# A nanobody interface with a DUF427 protein

The surface this nanobody covers is a patch of strands and loops on a DUF427 domain-containing protein from Pseudomonadota, where aromatic side chains lie among small polar and charged ones. Every structure and binding effect described here comes from computation, not measurement.

Target sequence: MQPKTDRVIRILPHPARLRVCWRGHVIADTTGALILHEGSYPAVHYIPRADIDMTMLKKTATVTSCPFKGEAVYFSLHSDDATAPDVAWSYEKPFPNVGQISGHLAFDAKVVEFIENNTP

Starting nanobody: EVQLVESGGGLVQPGGSLRLSCAASGFTFSDYAMSWVRQAPGKGLEWIGRIDTDGDTDYNPSLQSLVTISRDNSKNTLYLQMNSLRAEDTATYYCARVLGADYGMDYWGQGTTVTVSS

Here is the predicted structure of the unmutated complex.
Amino acid sequence: MQPKTDRVIRILPHPARLRVCWRGHVIADTTGALILHEGSYPAVHYIPRADIDMTMLKKTATVTSCPFKGEAVYFSLHSDDATAPDVAWSYEKPFPNVGQISGHLAFDAKVVEFIENNTP
Amino acid sequence: EVQLVESGGGLVQPGGSLRLSCAASGFTFSDYAMSWVRQAPGKGLEWIGRIDTDGDTDYNPSLQSLVTISRDNSKNTLYLQMNSLRAEDTATYYCARVLGADYGMDYWGQGTTVTVSS
């Protein structure tokens, strides 16, 4: 019988300080990010909620299900002159095998810029 | 209103083949990746595979030799071809619309039941 999660998911600590930037705003600044590797997908940064400027985010009605991670809720980024709809997501009650991403948000790498520690 | 309706399920003999269909409406079908997922009685969800907007596919490695996902954008229809069916393939089969950068599934069909029994 196939196991419930037959896709390999690995979660590793990000080794460096990470900032998330969007349209000139620093959205997040963290030394506690996680990297999630899932099959052949690009790696995804999961950022502790405590290190995110949540005043720039608004939860939306969008919810998705992933058979490997659980249910994700979605957030839009907002500034005075722009909105990035459903750009971020969070697994608030992830399946136990990926429980480490609880309390973290991920951001769409096509929309935000990630800046690692070794830059000024 | 997004709707996904699966059909083609039923009773099939071991070793047999079956093609499931998923009729999509209420959205621009050709703009979305689509997935098939199944749930055996009393078990969790098992991902079968995904087909992208350009027709590229990605499959659960344990099922890859047994299934083929295709789409016909002119008919707003997603297909799942299953071959060499075994009793463990007995399940409810769902189609789902894939959303965004996380590849999560935001809309699901009601499912169609496949029973493999002699």

Residues are numbered sequentially along each chain, not by an antibody scheme. The binder meets the target through two of its binding loops, CDR2 and CDR3, and through its framework, where Trp47 lies against target Arg7, Pro67 and Phe68, and Trp108 against target Ser65. Each mutant is compared with the baseline, meaning the best design so far, and its substitutions carry forward only if it becomes the new baseline.

## The middle of CDR3 and its neighbours

D102G removes a CDR3 aspartate that forms a salt bridge with target Lys69 and both touches and hydrogen-bonds to target Trp89 and Tyr91. Given D102G, the mutant is expected to fall far short of the baseline in binding the target. It cannot be placed reliably, so its new contacts are unknown. The likely cause is that glycine has no side chain to supply the charge or accept those hydrogen bonds.

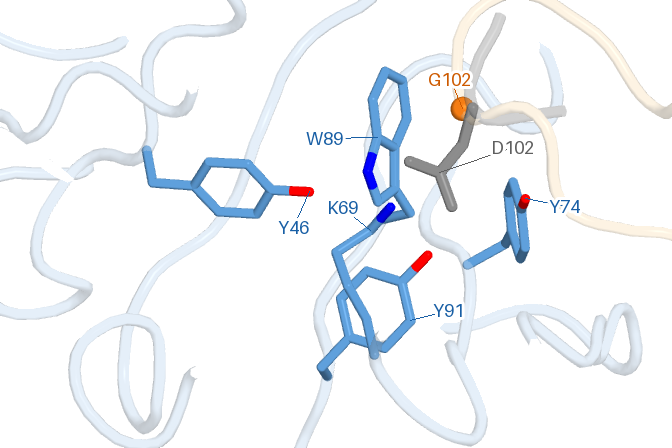
D102G is shown with the old side chain in gray, the new residue in orange, and target residues including Lys69, Trp89 and Tyr91 in blue. In every panel, a dashed line is a polar contact in that particular model; the discussion ignores those that don't recur across predictions.

D102P puts proline in place of the same partner of target Lys69, Trp89 and Tyr91. Put simply, D102P is predicted to make this binder stick less tightly. No dependable pose emerges. Proline offers some nonpolar surface, but that probably cannot stand in for a carboxylate.

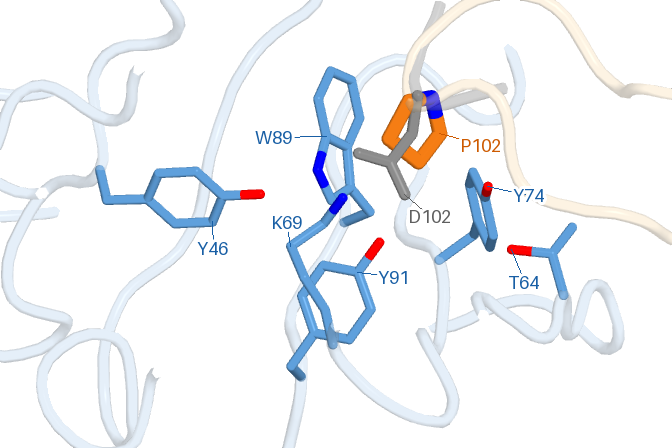
D102P is shown among target Tyr46, Lys69, Tyr74, Trp89 and Tyr91.

Y103V changes the next CDR3 residue, whose ring rests on target Tyr41. Here's the takeaway for Y103V: predicted binding deteriorates. The bound geometry is uncertain, though a short, branched valine may be unable to reach Tyr41 as the ring does.

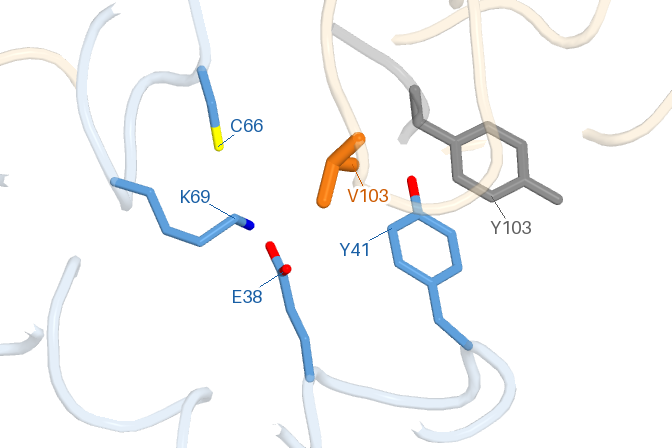
Y103V appears with target Glu38, Tyr41, Cys66 and Lys69.

D54G and A101G introduce two glycines. Asp54 in CDR2 has no lasting target contact, while Ala101 in CDR3 sits against target Trp89 and Asp108. In this mutant, the binder's modelled hold on the target is weaker, and its placement is unclear. Loss of the alanine methyl group or greater loop flexibility could be responsible, but the two substitutions cannot be separated.

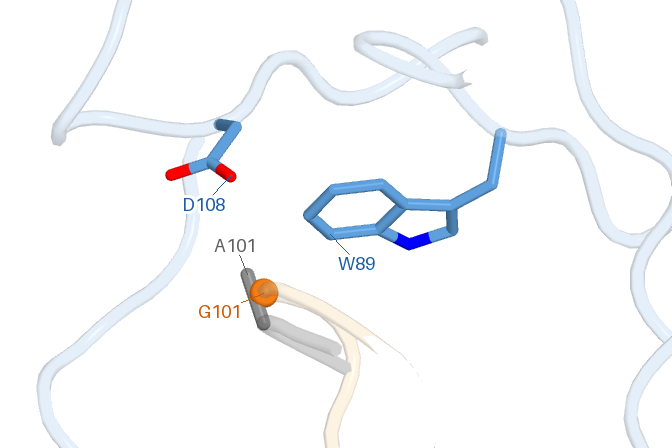
A101G is shown beside target Trp89 and Asp108.

G104L and D106N alter CDR3 residues that only graze the target, Gly104 at Thr64 and Ser65, and Asp106 at Val63 and Thr64. As for this pair, the binder is predicted to end up binding far worse. There is no trustworthy pose, and the light original contacts do not explain so large a loss. Crowding or a change in loop shape is possible.

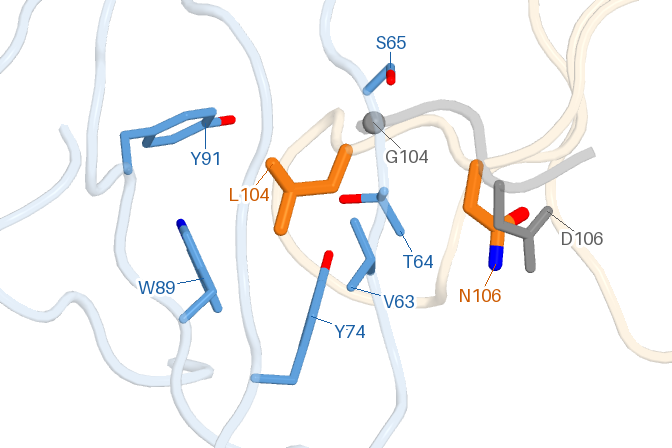
G104L and D106N are shown with target residues including Val63, Thr64 and Ser65.

Y103L and M105T replace the CDR3 ring that meets target Tyr41 and a methionine that lies on target Pro67 and shares a backbone hydrogen bond with target Ser65. On the matter of these substitutions, computed binding suffers. The new contacts are unresolved. Threonine could keep the backbone bond but may cover Pro67 poorly, although either substitution could contribute.

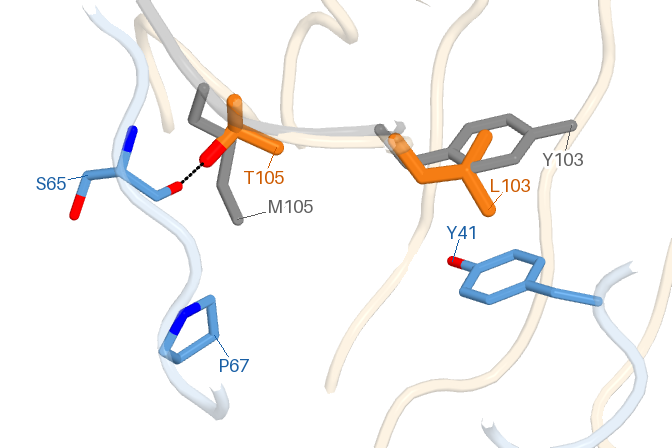
Y103L and M105T appear with target Tyr41, Ser65 and Pro67.

D102I and G104N change both the aspartate paired with target Lys69 and the glycine near target Thr64 and Ser65. Given both, the mutant is expected to bind far less well than the baseline. It has no well-defined pose. Isoleucine cannot form the salt bridge, and asparagine may add a separate cost by taking up more room than glycine.

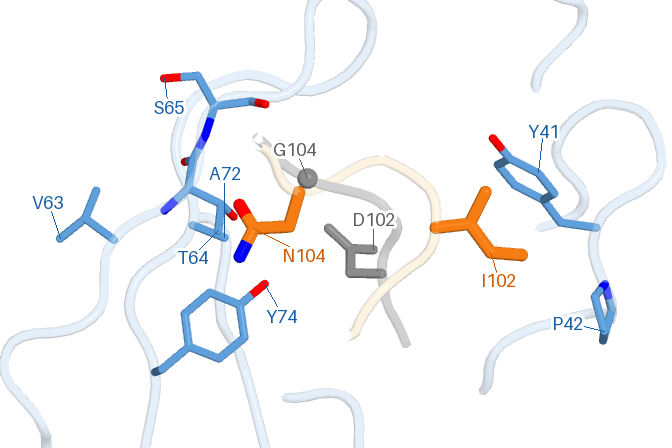
The D102I and G104N mutant is laid onto the baseline pose, near target Tyr41, Thr64, Ser65 and Tyr74.

A101Y swaps the methyl group facing target Trp89 and Asp108 for a phenol ring. Put simply, A101Y is expected to loosen the binder's grip. No reliable structure shows where the ring goes, but a space that suits alanine is plausibly too tight for tyrosine.

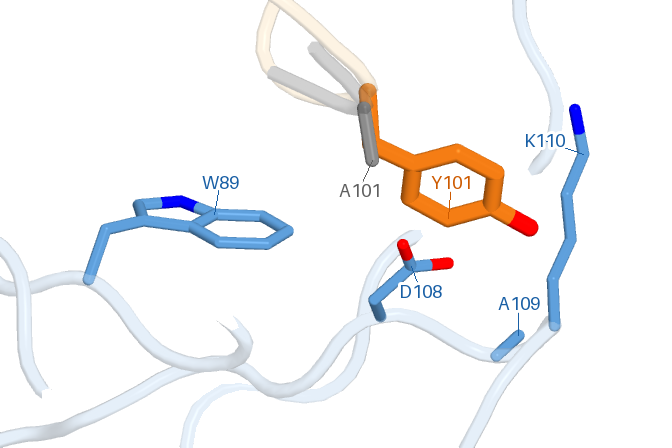
A101Y is shown with target Trp89, Asp108, Ala109 and Lys110.

## CDR2 and CDR3 around target Arg7, Tyr41 and Trp89

R50L and Y103R change two binder residues that press on target Tyr41. Arg50, in CDR2, also hydrogen-bonds to it and lies near the like charge of target Arg7. The takeaway for this pair is that predicted binding holds about steady. Leu50 only brushes Tyr41, but Arg103 lies against it and binder Asp58 gains a hydrogen bond to it. These contacts, with less repulsion from Arg7, may offset what is lost. Neither substitution is kept.

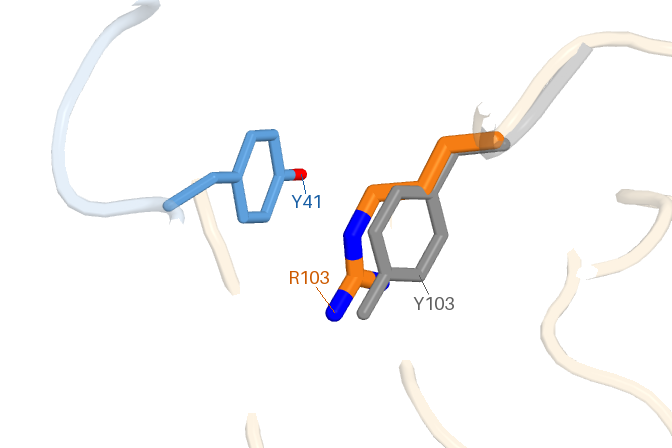
Y103R is shown beside target Tyr41.

Y103M replaces the ring on target Tyr41 with a flexible, sulfur-containing chain. In the Y103M mutant, the binder's predicted hold is weaker, and no clear pose results. With the rest of the binder unchanged, methionine may be a poorer partner for Tyr41 than a flat ring is.

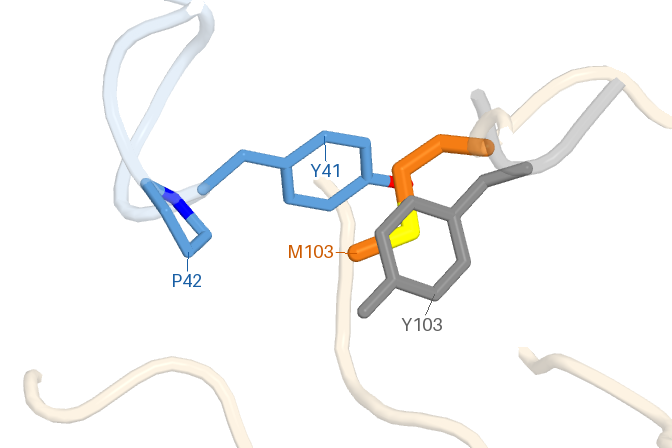
Y103M appears with target Tyr41 and Pro42.

D58G removes the CDR2 aspartate that forms a salt bridge with target Arg7, while L99R replaces a CDR3 leucine resting on target Thr64 and Tyr74. As for this combination, the binder is expected to end up binding worse. Its position on the target is uncertain. The missing charge pair, a new charge in place of nonpolar packing, or both could account for the result.

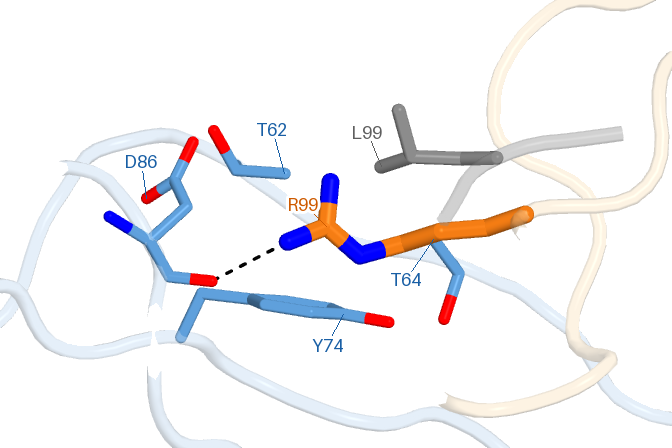
L99R is shown with target Thr62, Thr64, Tyr74 and Asp86.

D102M returns to the aspartate held by target Lys69, Trp89 and Tyr91. On the matter of D102M, modelled binding suffers. The complex is too uncertain to read contacts from. Methionine can lie against aromatic rings, but that presumably does not repay the lost polar interactions.

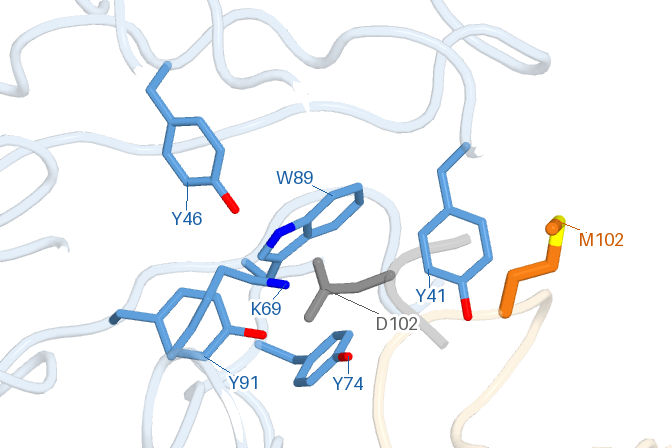
The D102M mutant is laid onto the baseline pose, near target Lys69, Tyr74, Trp89 and Tyr91.

R50M changes only the arginine that hydrogen-bonds to target Tyr41 and sits close to target Arg7. Given R50M, the mutant is expected to roughly equal the baseline in binding. Met50 makes only glancing contact with Tyr41, which suggests that arginine's favorable contacts and its charge repulsion nearly cancel. The baseline keeps Arg50.

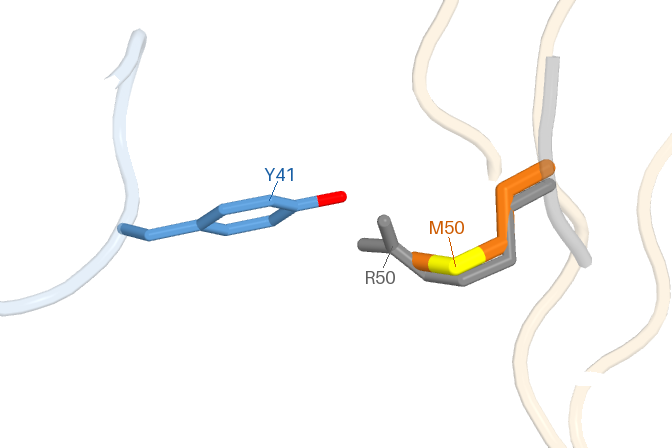
R50M is shown beside target Tyr41.

A101W and D102F put large rings in place of the alanine against target Trp89 and Asp108 and the aspartate bonded to target Lys69, Trp89 and Tyr91. Put simply, the pair is predicted to make this binder stick far less tightly. No credible pose is found. Crowding and the loss of the carboxylate may both contribute, in unknown shares.

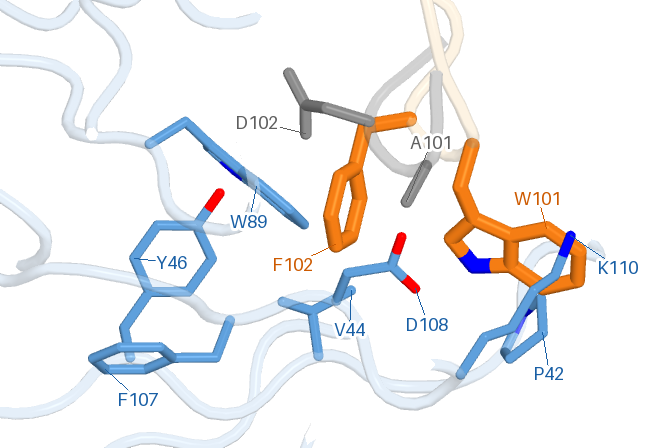
The A101W and D102F mutant is laid onto the baseline pose, near target Tyr46, Trp89, Phe107 and Asp108.

## CDR3 around target Thr64 and Tyr74

L99F exchanges the leucine on target Thr64 and Tyr74 for an aromatic residue. Here's the takeaway for L99F: predicted binding improves. Phe99 keeps both contacts and also reaches target Thr62 and Asp86, so the broader, uncharged side chain probably covers this surface more fully. This mutant becomes the baseline.

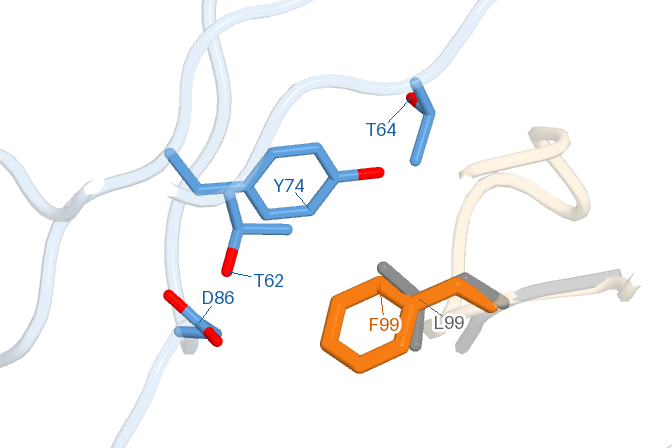
L99F is shown with target Thr62, Thr64, Tyr74 and Asp86.

G104P, made with Phe99 in place, replaces the glycine that skims target Thr64 and Ser65. In the G104P mutant, the binder's computed hold is far weaker, and it cannot be positioned with confidence. Proline adds bulk and restricts the backbone. Together with the earlier mutants carrying leucine or asparagine here, this suggests that the loop needs glycine's small size or conformational freedom.

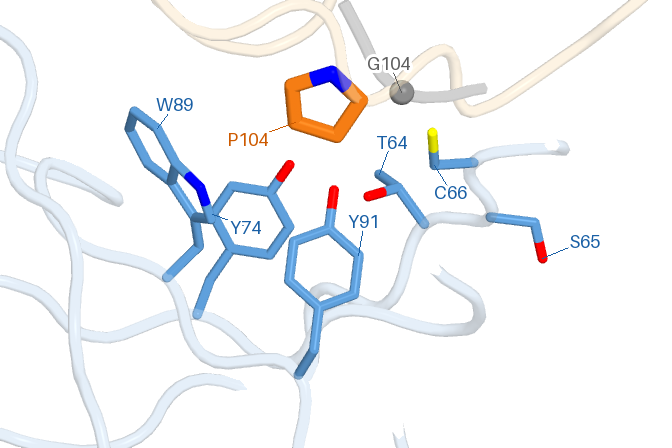
G104P appears with target residues including Thr64, Ser65 and Cys66.

F99Y adds a hydroxyl to the ring on target Thr62, Thr64, Tyr74 and Asp86, while Y103L removes the ring on target Tyr41. As for F99Y with Y103L, the binder is predicted to end up binding better, and both substitutions enter the baseline. Tyr99 lies against Thr62, Thr64 and Asp86, no longer against Tyr74, and hydrogen-bonds to Asp86. Leu103 hardly meets Tyr41.

Elsewhere, binder Glu46 gains a salt bridge with target Lys4, and binder Asp58 a hydrogen bond to target Tyr41. Binder Arg50 stops packing against Tyr41, and binder Asp102 loses its hydrogen bond to target Trp89. The bond to Asp86 is a plausible source of the gain, but neither substitution is tested alone.

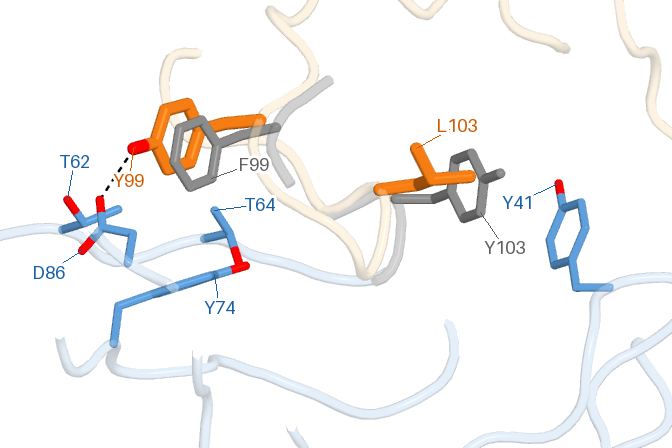
F99Y and Y103L are shown with target Tyr41, Thr62, Thr64, Tyr74 and Asp86.

D58Y and Y99D replace the aspartate now hydrogen-bonded to target Tyr41 and the tyrosine spanning target Thr62, Thr64 and Asp86. On the matter of this exchange, predicted binding suffers greatly. No convincing pose remains. Asp99 would give up the ring's packing and bring a negative charge toward Asp86, while the bulkier Tyr58 may disturb the contact with Tyr41.

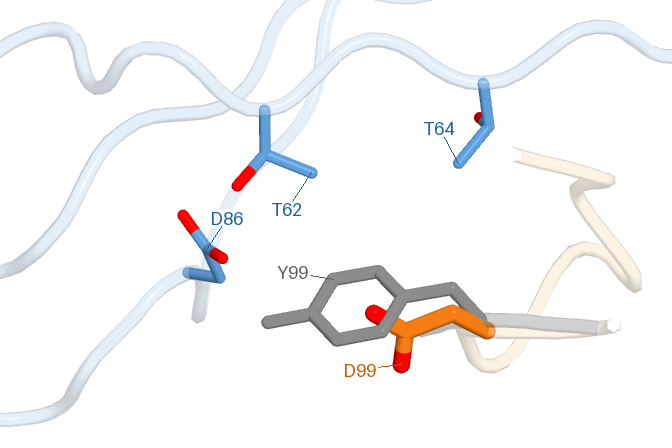
Y99D is shown with the mutant laid onto the baseline pose, beside target Thr62, Thr64 and Asp86.

D102S shortens and neutralizes an aspartate that, in this baseline, pairs with target Lys69, touches target Trp89 and Tyr91, hydrogen-bonds to the latter, and lies near the like charge of target Glu38. Given D102S, the mutant is expected to fall far short of the baseline in binding. The pose shifts, with Ser102 hydrogen-bonding to target Tyr74 and touching both it and Trp89. Binder Tyr99 also meets Tyr74, while binder Asp58 loses its bond to target Tyr41. The new contacts apparently cannot make up for the lost salt bridge and hydrogen bonds.

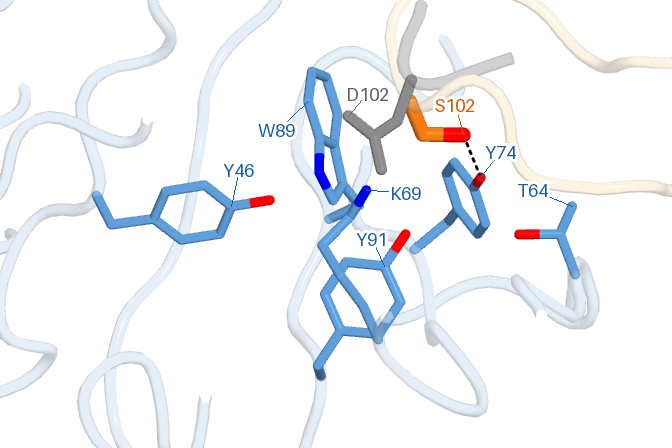
D102S appears with target residues including Lys69, Tyr74, Trp89 and Tyr91.

## The interface as a whole

The best design differs from the start by L99Y and Y103L and is predicted to bind far better, with moderate confidence in its modelled interface.

Final nanobody: EVQLVESGGGLVQPGGSLRLSCAASGFTFSDYAMSWVRQAPGKGLEWIGRIDTDGDTDYNPSLQSLVTISRDNSKNTLYLQMNSLRAEDTATYYCARVYGADLGMDYWGQGTTVTVSS

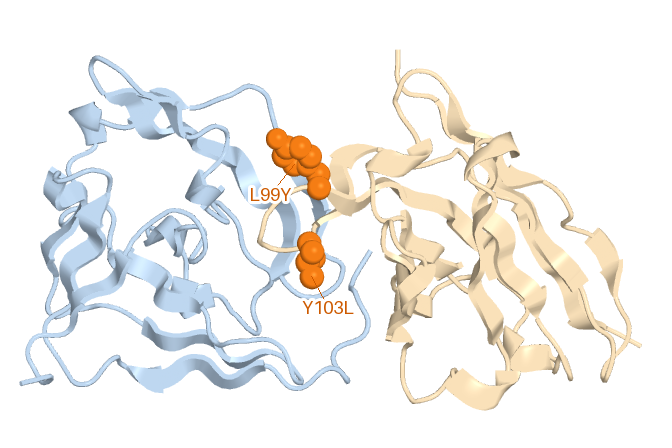
The whole final complex shows the target in pale blue, the binder in pale orange, and the side chains that differ from the start as orange spheres.

The predictions favor an interface carried largely by CDR3. At binder position 102 they favor aspartate, facing target Lys69 and Tyr91, since every mutant that replaces it fares worse. At position 99 they favor an aromatic ring over target Thr62 and Thr64, with tyrosine able to hydrogen-bond to target Asp86. Position 101 appears to suit alanine, and position 104 glycine.

Around target Tyr41 the preferences are looser. Binder position 50 tolerates methionine, and position 103 seems to depend on context: valine or methionine alone lowers predicted binding, whereas arginine is accommodated alongside R50L, and leucine alongside F99Y. Binder Asp58 and Met105 are reasonable to keep, though neither is changed alone. The framework contacts, from Leu45 and Glu46 to target Lys4 and from Trp47 and Trp108 to the region around target Ser65 and Pro67, are untested by substitution.

What the predictions disfavor is losing the carboxylate at binder position 102, placing a large ring at 101, replacing the glycine at 104 and, on the evidence of double mutants only, putting a charge at 99.